Point mutations in a minibinder against a Francisellaceae arsenate reductase

The binder covered a mostly polar surface of arsenate reductase from Francisellaceae, formed by three stretches of the target chain. One was a cysteine-bearing loop running into a helix near the N-terminus, another an asparagine-containing loop and helix in mid-sequence, and the third a segment around a tryptophan near the C-terminus.

Target sequence: MIKVFGINNCTSVRNTLKFFEEKDKKVEYVNLRQEKPTWQEMQKIKQIGHFETIDLFNSNGKLFAEMGLKDRFDSLSEEEAFKLLVTDALLFKRPLVVDGNYARTGWNKKEYEEKWG

The starting design was a helical minibinder of 93 residues: NFVLSLDEFLNLINQFKTNPDAGAVFDNLAEYIEDPEYLQVLEEAYLAAERFWDLKGSGSASPDEVRKARELMERKAERLKEAAAEVYERENQ

A model of the two together, with the target as the first chain:
């Protein structure tokens, strides 16, 4: 089961969901404004996708900047970072796609075609 | 209330040339837009530009399809200029 975490009205999420619909792939969509993973689930997802912790954050987003995270992210432990991440949907890198032992963030049509095409 | 300059809009749509996730750039920029009517118009202009570039780059779209998409993008860009002026009008009331 392909699981997509996102926010409504996010262009990259819309492109991702449209891609899977066109390929007749079943997707479980999780609206991060309504339901967030636990910080422990984010640790598990980090392992699945071989992410760095910051890859799971929208580090170019407004909230990340307003919270001063550009300057202090490296001072946070992984646990501290993920506990912070799950407090606000706007901190998440979107989309986050998890499919069994595979996970990725962001939208990239060519890479999606290679994986699921 | 933040609105895009012409240069900022052009820079945004130029992302289609080199960035496979130009939508992420748009999404982050949109977070700074406070006026919901302006945001809707900006979204429509962005989507029309995305459509035009997709058709132009496909190699399979007819010239008529590409022309219609360009014309729609141009109309949405003009509407966006009008929407920016409307934000200023609302702020001064």
């Amino acid at each position: 089961m392909i699981k997509v975490f996102g926010i409504n009205n996010c262009t990259s999420v819309r492109n991702t969901l449209k891609f899977f619909e066109e390929k007749d792939k079943k997707v479980e969509y999780v609206n991060l404004r309504q339901e967030k993973p636990t910080w422990q689930e984010m640790q598990k997802i980090k392992q699945i996708g071989h992410f760095e912790t910051i890859d799971l954050f929208n580090s170019n987003g407004k909230l990340f900047a307003e919270m001063g995270l550009k300057d202090r992210f490296d001072s946070l432990s992984e646990e501290e970072a993920f506990k912070l991440l799950v407090t606000d949907a706007l901190l998440f890198k979107r989309p986050l796609v998890v499919d069994g032992n595979y996970a990725r963030t962001g939208w990239n049509k060519k890479e999606y075609e290679e994986k699921w095409g | 209330n933040f609105v895009l300059s012409l240069d900022e809009f052009l820079n945004l749509i130029n992302q289609f040339k080199t960035n496979p996730d130009a939508g992420a750039v748009f999404d982050n920029l949109a977070e700074y837009i406070e006026d919901p009517e302006y945001l809707q118009v900006l979204e429509e202009a962005y989507l029309a530009a995305e459509r035009f570039w997709d058709l132009k780059g496909s190699g399979s779209a007819s010239p008529d399809e590409v022309r219609k998409a360009r014309e729609l993008m141009e109309r949405k860009a003009e509407r966006l200029k009008e929407a920016a002026a409307e934000v200023y009008e609302r702020e001064n009331q």

Nothing was measured experimentally; all structures and binding effects were computational predictions.

In the starting model, the binder's helix 2 made most of the contacts. Its A24 and D27 met the target around T11 and S12, while its N28, E31 and Y32 lay along target N58, N60 and K62. In the preceding loop, binder P20 rested on target N108 and binder D21 on target W107. Salt bridges joined binder E31 to target R94 and binder E43 to target R14. Every mutation was made in the binder, and each mutant was built from and compared with the baseline, meaning the best design up to that point.

The first mutant, V3L, lengthened a valine in the binder's N-terminal loop that had no consistent contact with the target. It came out far behind in the prediction and could not be placed reliably on the target. The starting contacts did not explain so large an effect.

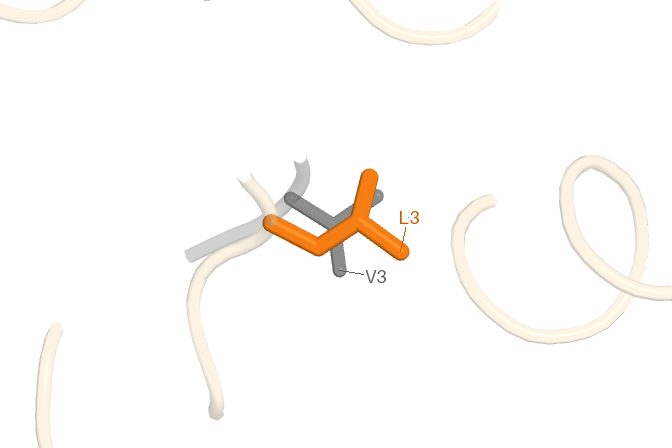
V3L overlaid on the baseline pose, with the old side chain gray and the new one orange; target residues, blue in close-ups, were too distant to draw here. Dashes in these pictures mark polar contacts in a single prediction; the text counts only contacts that most of the models share.

D27H replaced a helix 2 aspartate that sat against target C10 and T11 and hydrogen-bonded to T11 and to the backbone of T11 and S12. The mutation was predicted to be severely damaging, and no dependable binding arrangement emerged. A small carboxylate is well suited to the exposed backbone amides at the start of a helix, and the larger, mostly neutral histidine probably could not take its place.

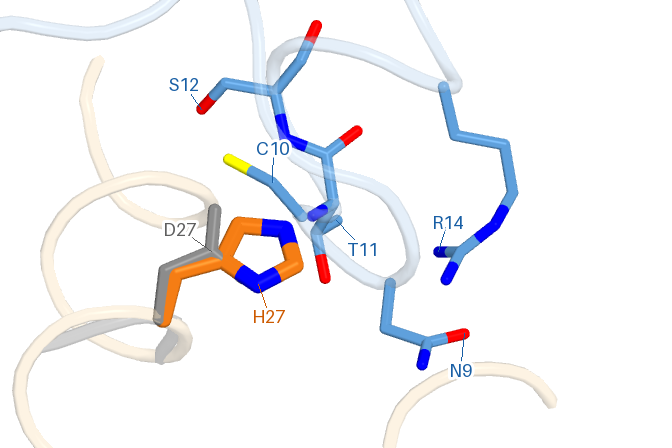
D27H overlaid on the baseline pose, near target N9, C10, T11, S12 and R14.

One turn further along helix 2, E31Y put an aromatic ring in place of the glutamate that lay against target K62, hydrogen-bonded to its backbone and paired with target R94. This mutant was far inferior by the score. Its position on the target was uncertain, perhaps because tyrosine was too bulky or lacked the negative charge that suited these basic neighbours.

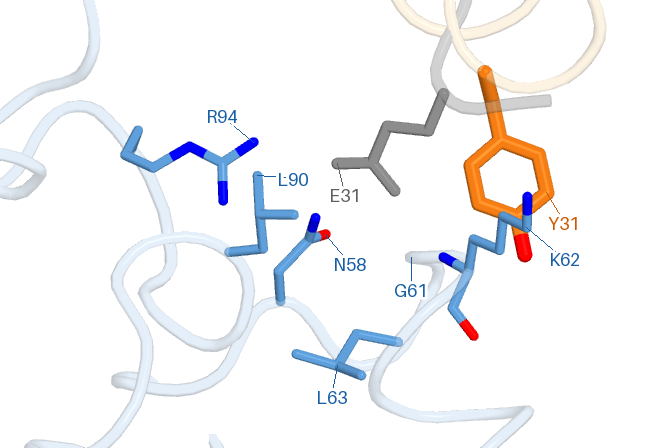
E31Y overlaid on the baseline pose, with target N58, G61, K62, L63, L90 and R94.

E31R exchanged the same glutamate, with its links to target K62 and R94, for arginine. It was expected to hurt greatly and gave no trustworthy complex. A long, positive side chain beside a lysine and an arginine would plausibly suffer both repulsion and crowding. The starting design remained the baseline.

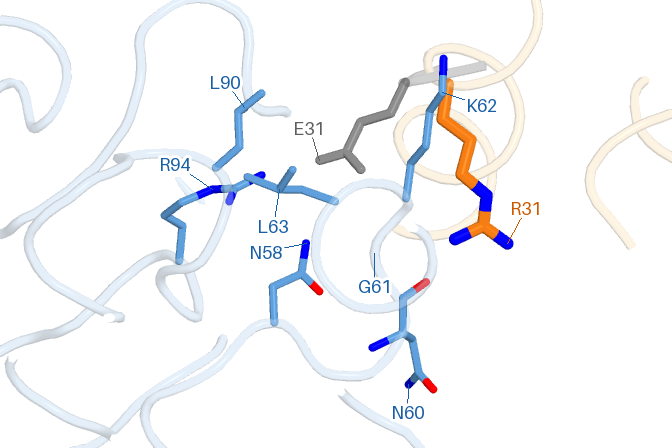
E31R overlaid on the baseline pose, among target residues including N58, N60, K62 and R94.

Y32F removed the hydroxyl from a helix 2 tyrosine that rested on target K62. The mutant came out far ahead in the prediction and became the baseline. Phenylalanine kept the contact with K62, and the binder's helix 1 now engaged target N60, with L12 lying against it and Q15 forming a hydrogen bond. Binder P20 lost its contact with target N108, and binder E31 its salt bridge with target R94. Without a hydroxyl needing water or a polar partner, the ring may have settled more easily beside the target loop and let helix 1 approach.

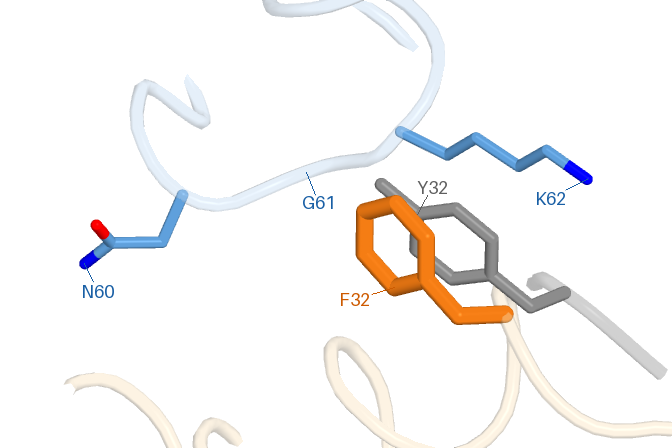
Y32F beside target N60, G61 and K62.

With Y32F in place, G23N added a side chain to a helix 2 glycine that only grazed target T11 and S12. It was predicted to be very harmful. The asparagine hydrogen-bonded to target T11 and N15 and leaned on S12, but the binder shifted. Binder F26 gained contact with target T11, binder D27 gained a hydrogen bond to target S12, and binder E31 recovered its salt bridge with target R94. Meanwhile, binder L12 and Q15 let go of target N60, and binder D21 lost its hydrogen bond to target S12. Glycine probably allowed a close fit that the new bonds could not make up for.

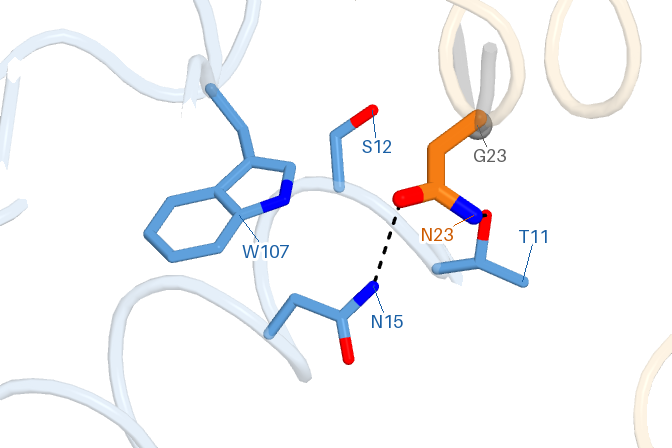
G23N with target T11, S12, N15 and W107.

D21W changed the loop aspartate that hydrogen-bonded to target S12 and to the backbone of target W107, while also resting against W107. By the score, the mutant was greatly inferior. The new tryptophan lay against target W107 and N108 but made neither hydrogen bond, suggesting that a broad nonpolar surface was a poor substitute for those polar links.

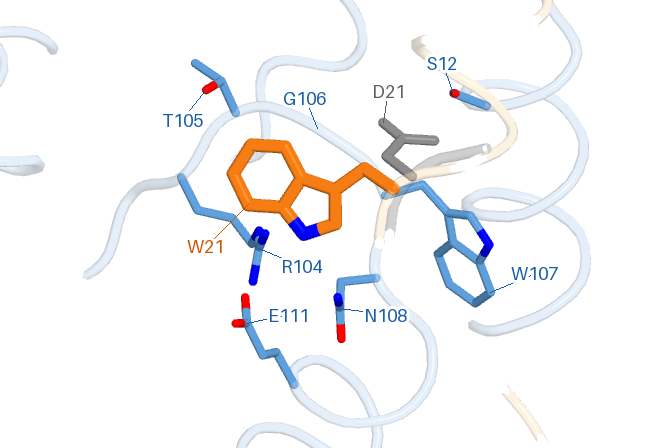
D21W near target S12, G106, W107, N108 and their neighbours.

In helix 3, Y46F took the hydroxyl off a tyrosine that leaned on target T11. The prediction put this mutant far behind, with no reliable placement on the target. The hydroxyl may have supported the local fit or the binder's own fold, but no hydrogen bond from it to the target had been seen, so the cause stayed unclear.

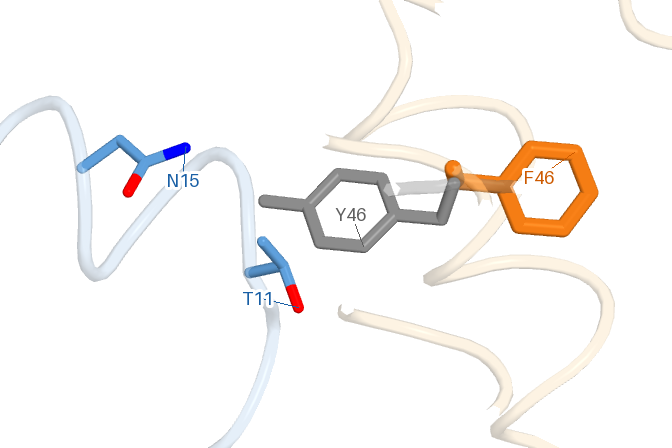
Y46F with target T11 and N15.

E86R reversed the charge of a helix 4 residue that had no regular contact with the target. The mutation was predicted to be advantageous and was carried forward, making Y32F/E86R the baseline. The arginine did not engage the target either, so contacts could not account for the gain. An indirect effect through the binder's charge balance or helix stability was possible.

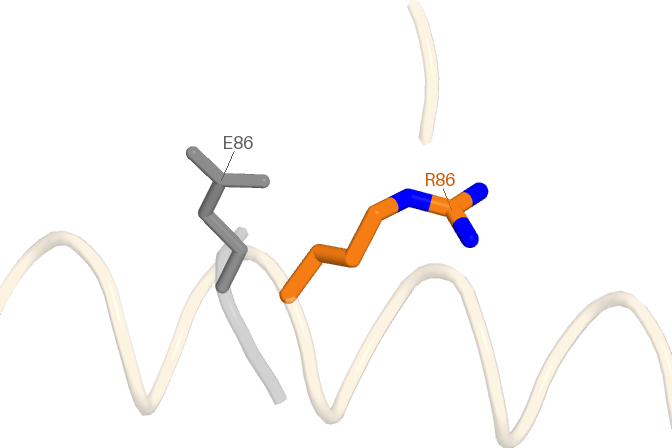
E86R, with no target residue near enough to be drawn.

E31D shortened the helix 2 glutamate, which in this baseline still lay against target K62 and hydrogen-bonded to its backbone. The mutation was predicted to be tolerated, with essentially no change, and was not kept. Aspartate stayed against K62 and made a hydrogen bond to it through the binder's backbone. Either acidic side chain apparently fitted this site.

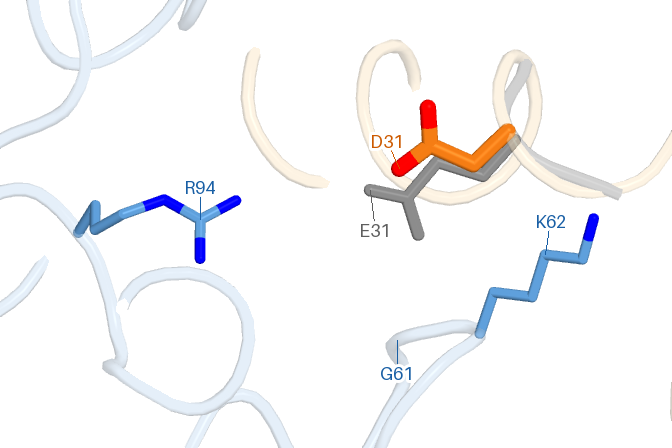
E31D beside target G61, K62 and R94.

G57A added a methyl group to a helix 3 glycine that brushed target K110. It came out about level in the prediction, and the baseline stood. Alanine made contact with target K109 and K110, and binder L4 came to rest on target A65. There seemed to be room for a small side chain here, but little to gain from it.

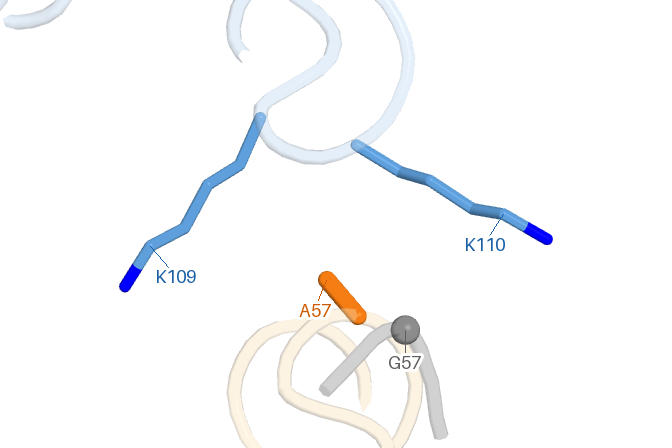
G57A next to target K109 and K110.

D21N swapped in a neutral residue of similar shape for the loop aspartate that linked target S12 and W107. It was expected to hurt badly. Asparagine still lay against W107 and bonded to its backbone, but the hydrogen bond to S12 was gone and the binder moved. Both replacements at position 21 had lost that bond along with the negative charge, which pointed to a need for the carboxylate itself.

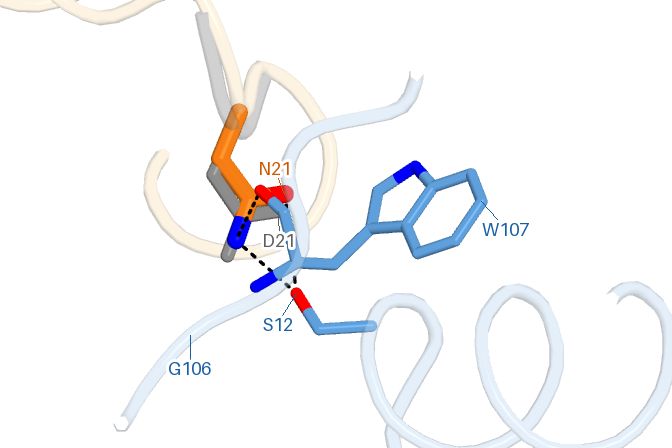
D21N with target S12, G106 and W107.

F26Y added a hydroxyl to a helix 2 phenylalanine that only just reached target T11. It was predicted to be harmless but of no clear benefit, so phenylalanine stayed. Tyrosine made the same marginal contact, and its hydroxyl presumably met neither a partner nor an obstacle.

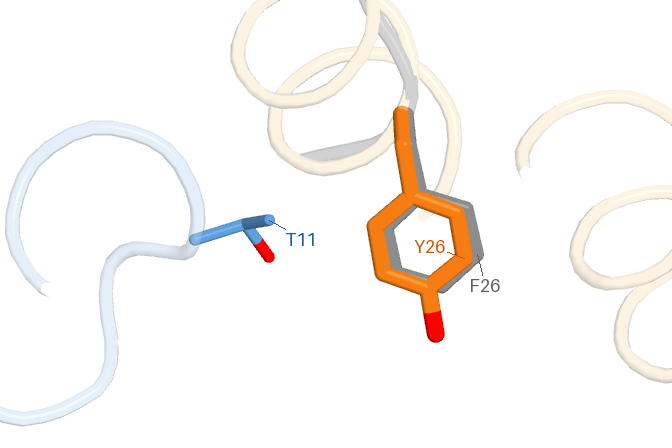
F26Y near target T11.

E31Y was then made in the Y32F/E86R baseline, where the glutamate contacted target K62 without a salt bridge to target R94. The mutant fell far behind in the prediction and again had no credible bound arrangement. Loss of that salt bridge was therefore unlikely to be the whole explanation. With aspartate tolerated and both tyrosine and arginine disfavoured, the site seemed to prefer a modestly sized acid, although size and charge could not be separated.

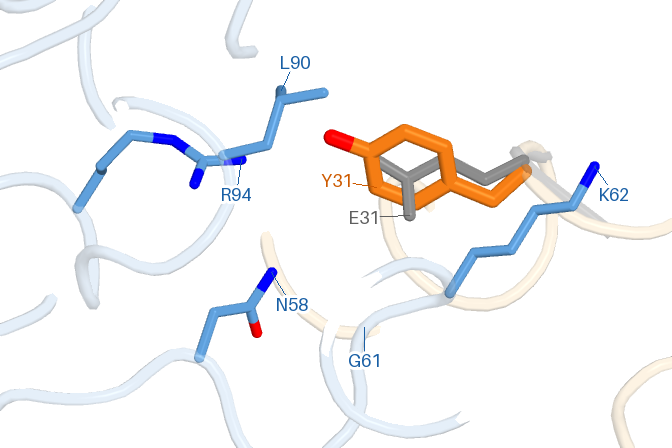
E31Y overlaid on the baseline pose, alongside target N58, G61, K62, L90 and R94.

Q15L replaced the helix 1 glutamine that hydrogen-bonded to target N60. The change was predicted to be highly damaging. Leucine scarcely reached N60, and a salt bridge that the baseline had between binder D54 and target K109 also disappeared. A leucine side chain cannot hydrogen-bond, and losing this link may have loosened the binder's seating more widely.

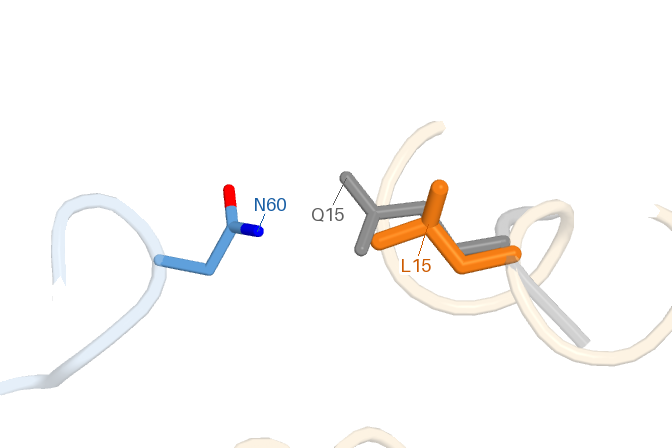
Q15L beside target N60.

F32V put a small branched side chain in place of the helix 2 ring that covered target G61 and K62. This mutant was inferior by the score. Valine kept no stable contact with the target, probably because it was too short. Of the three residues seen at this position, phenylalanine appeared to offer enough reach without the burden of a polar tip.

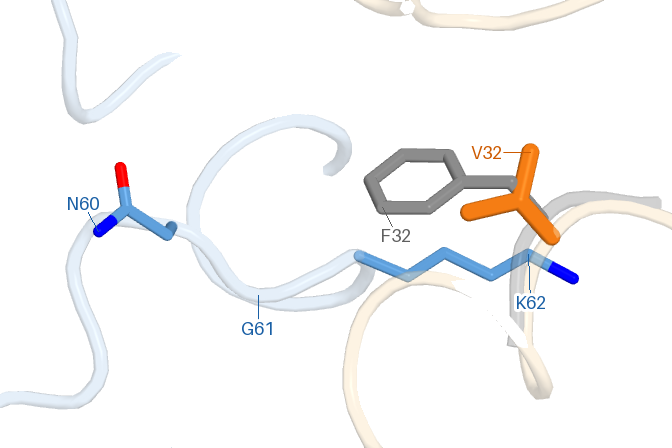
F32V with target N60, G61 and K62.

V3R altered the N-terminal loop valine, which in this baseline lay against target A65 and E66. The mutant came out behind in the prediction. Arginine touched the same two residues but formed no salt bridge with E66. Since leucine had also been disfavoured, a compact side chain may have suited this loop, though the contacts alone did not show why.

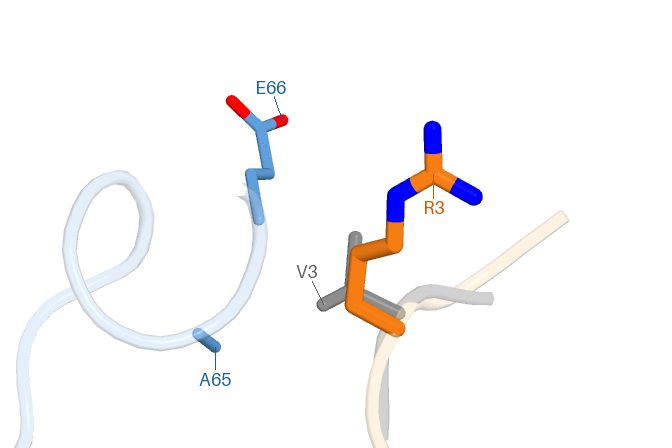
V3R next to target A65 and E66.

D54P introduced proline into helix 3, replacing the aspartate paired with target K109. It was predicted to be very harmful, and the binder's placement became uncertain. Proline removes the charge and also tends to break helices, so either the missing salt bridge or a distorted helix could have been responsible.

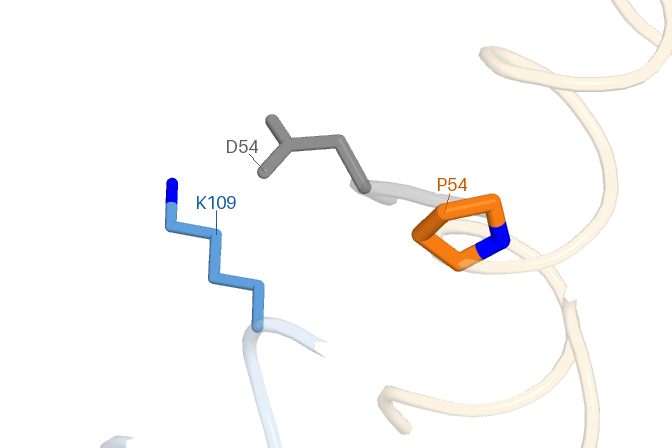
D54P overlaid on the baseline pose, beside target K109.

The best design overall was Y32F/E86R, which came out far ahead of the starting design in the prediction and had a confidently modelled interface.

Final sequence: NFVLSLDEFLNLINQFKTNPDAGAVFDNLAEFIEDPEYLQVLEEAYLAAERFWDLKGSGSASPDEVRKARELMERKAERLKEAAARVYERENQ

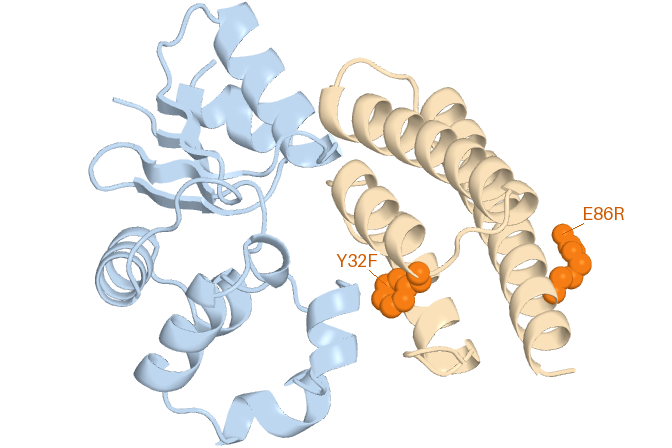
The whole final complex, with the target pale blue, the binder pale orange and the side chains changed by Y32F/E86R as orange spheres.

Overall, the predictions favoured a binder that met this polar surface with well-placed acids and amides. Helix 2 carried the centre of the interface, with an aspartate at 27 against target C10 and T11 and either glutamate or aspartate at 31 against target K62. Binder N28 and the backbone of binder A24 added hydrogen bonds to target N58 and S12 respectively, though neither position was varied. On either side, the predictions favoured an aspartate at 21 linking target S12 to W107, and a glutamine at 15 bonding to target N60 alongside binder L12. The clearest nonpolar preference was for phenylalanine at 32, over target G61 and K62.

Around this centre, the preferred binder residues were valine at 3 by target A65 and E66, glycine at 23 and tyrosine at 46 by target T11, and aspartate at 54 by target K109, the last compared only with proline. Arginine at 86 was expected to help from outside the interface. The predictions argued against replacing the acids at 21 and 27, putting bulky or positive residues at 31, enlarging 3 or 23, shrinking 32, removing the polar groups at 15 and 46, and placing proline at 54. Extra contacts did not by themselves improve predicted binding, especially when they came at the cost of the hydrogen bonds from binder D21 and Q15.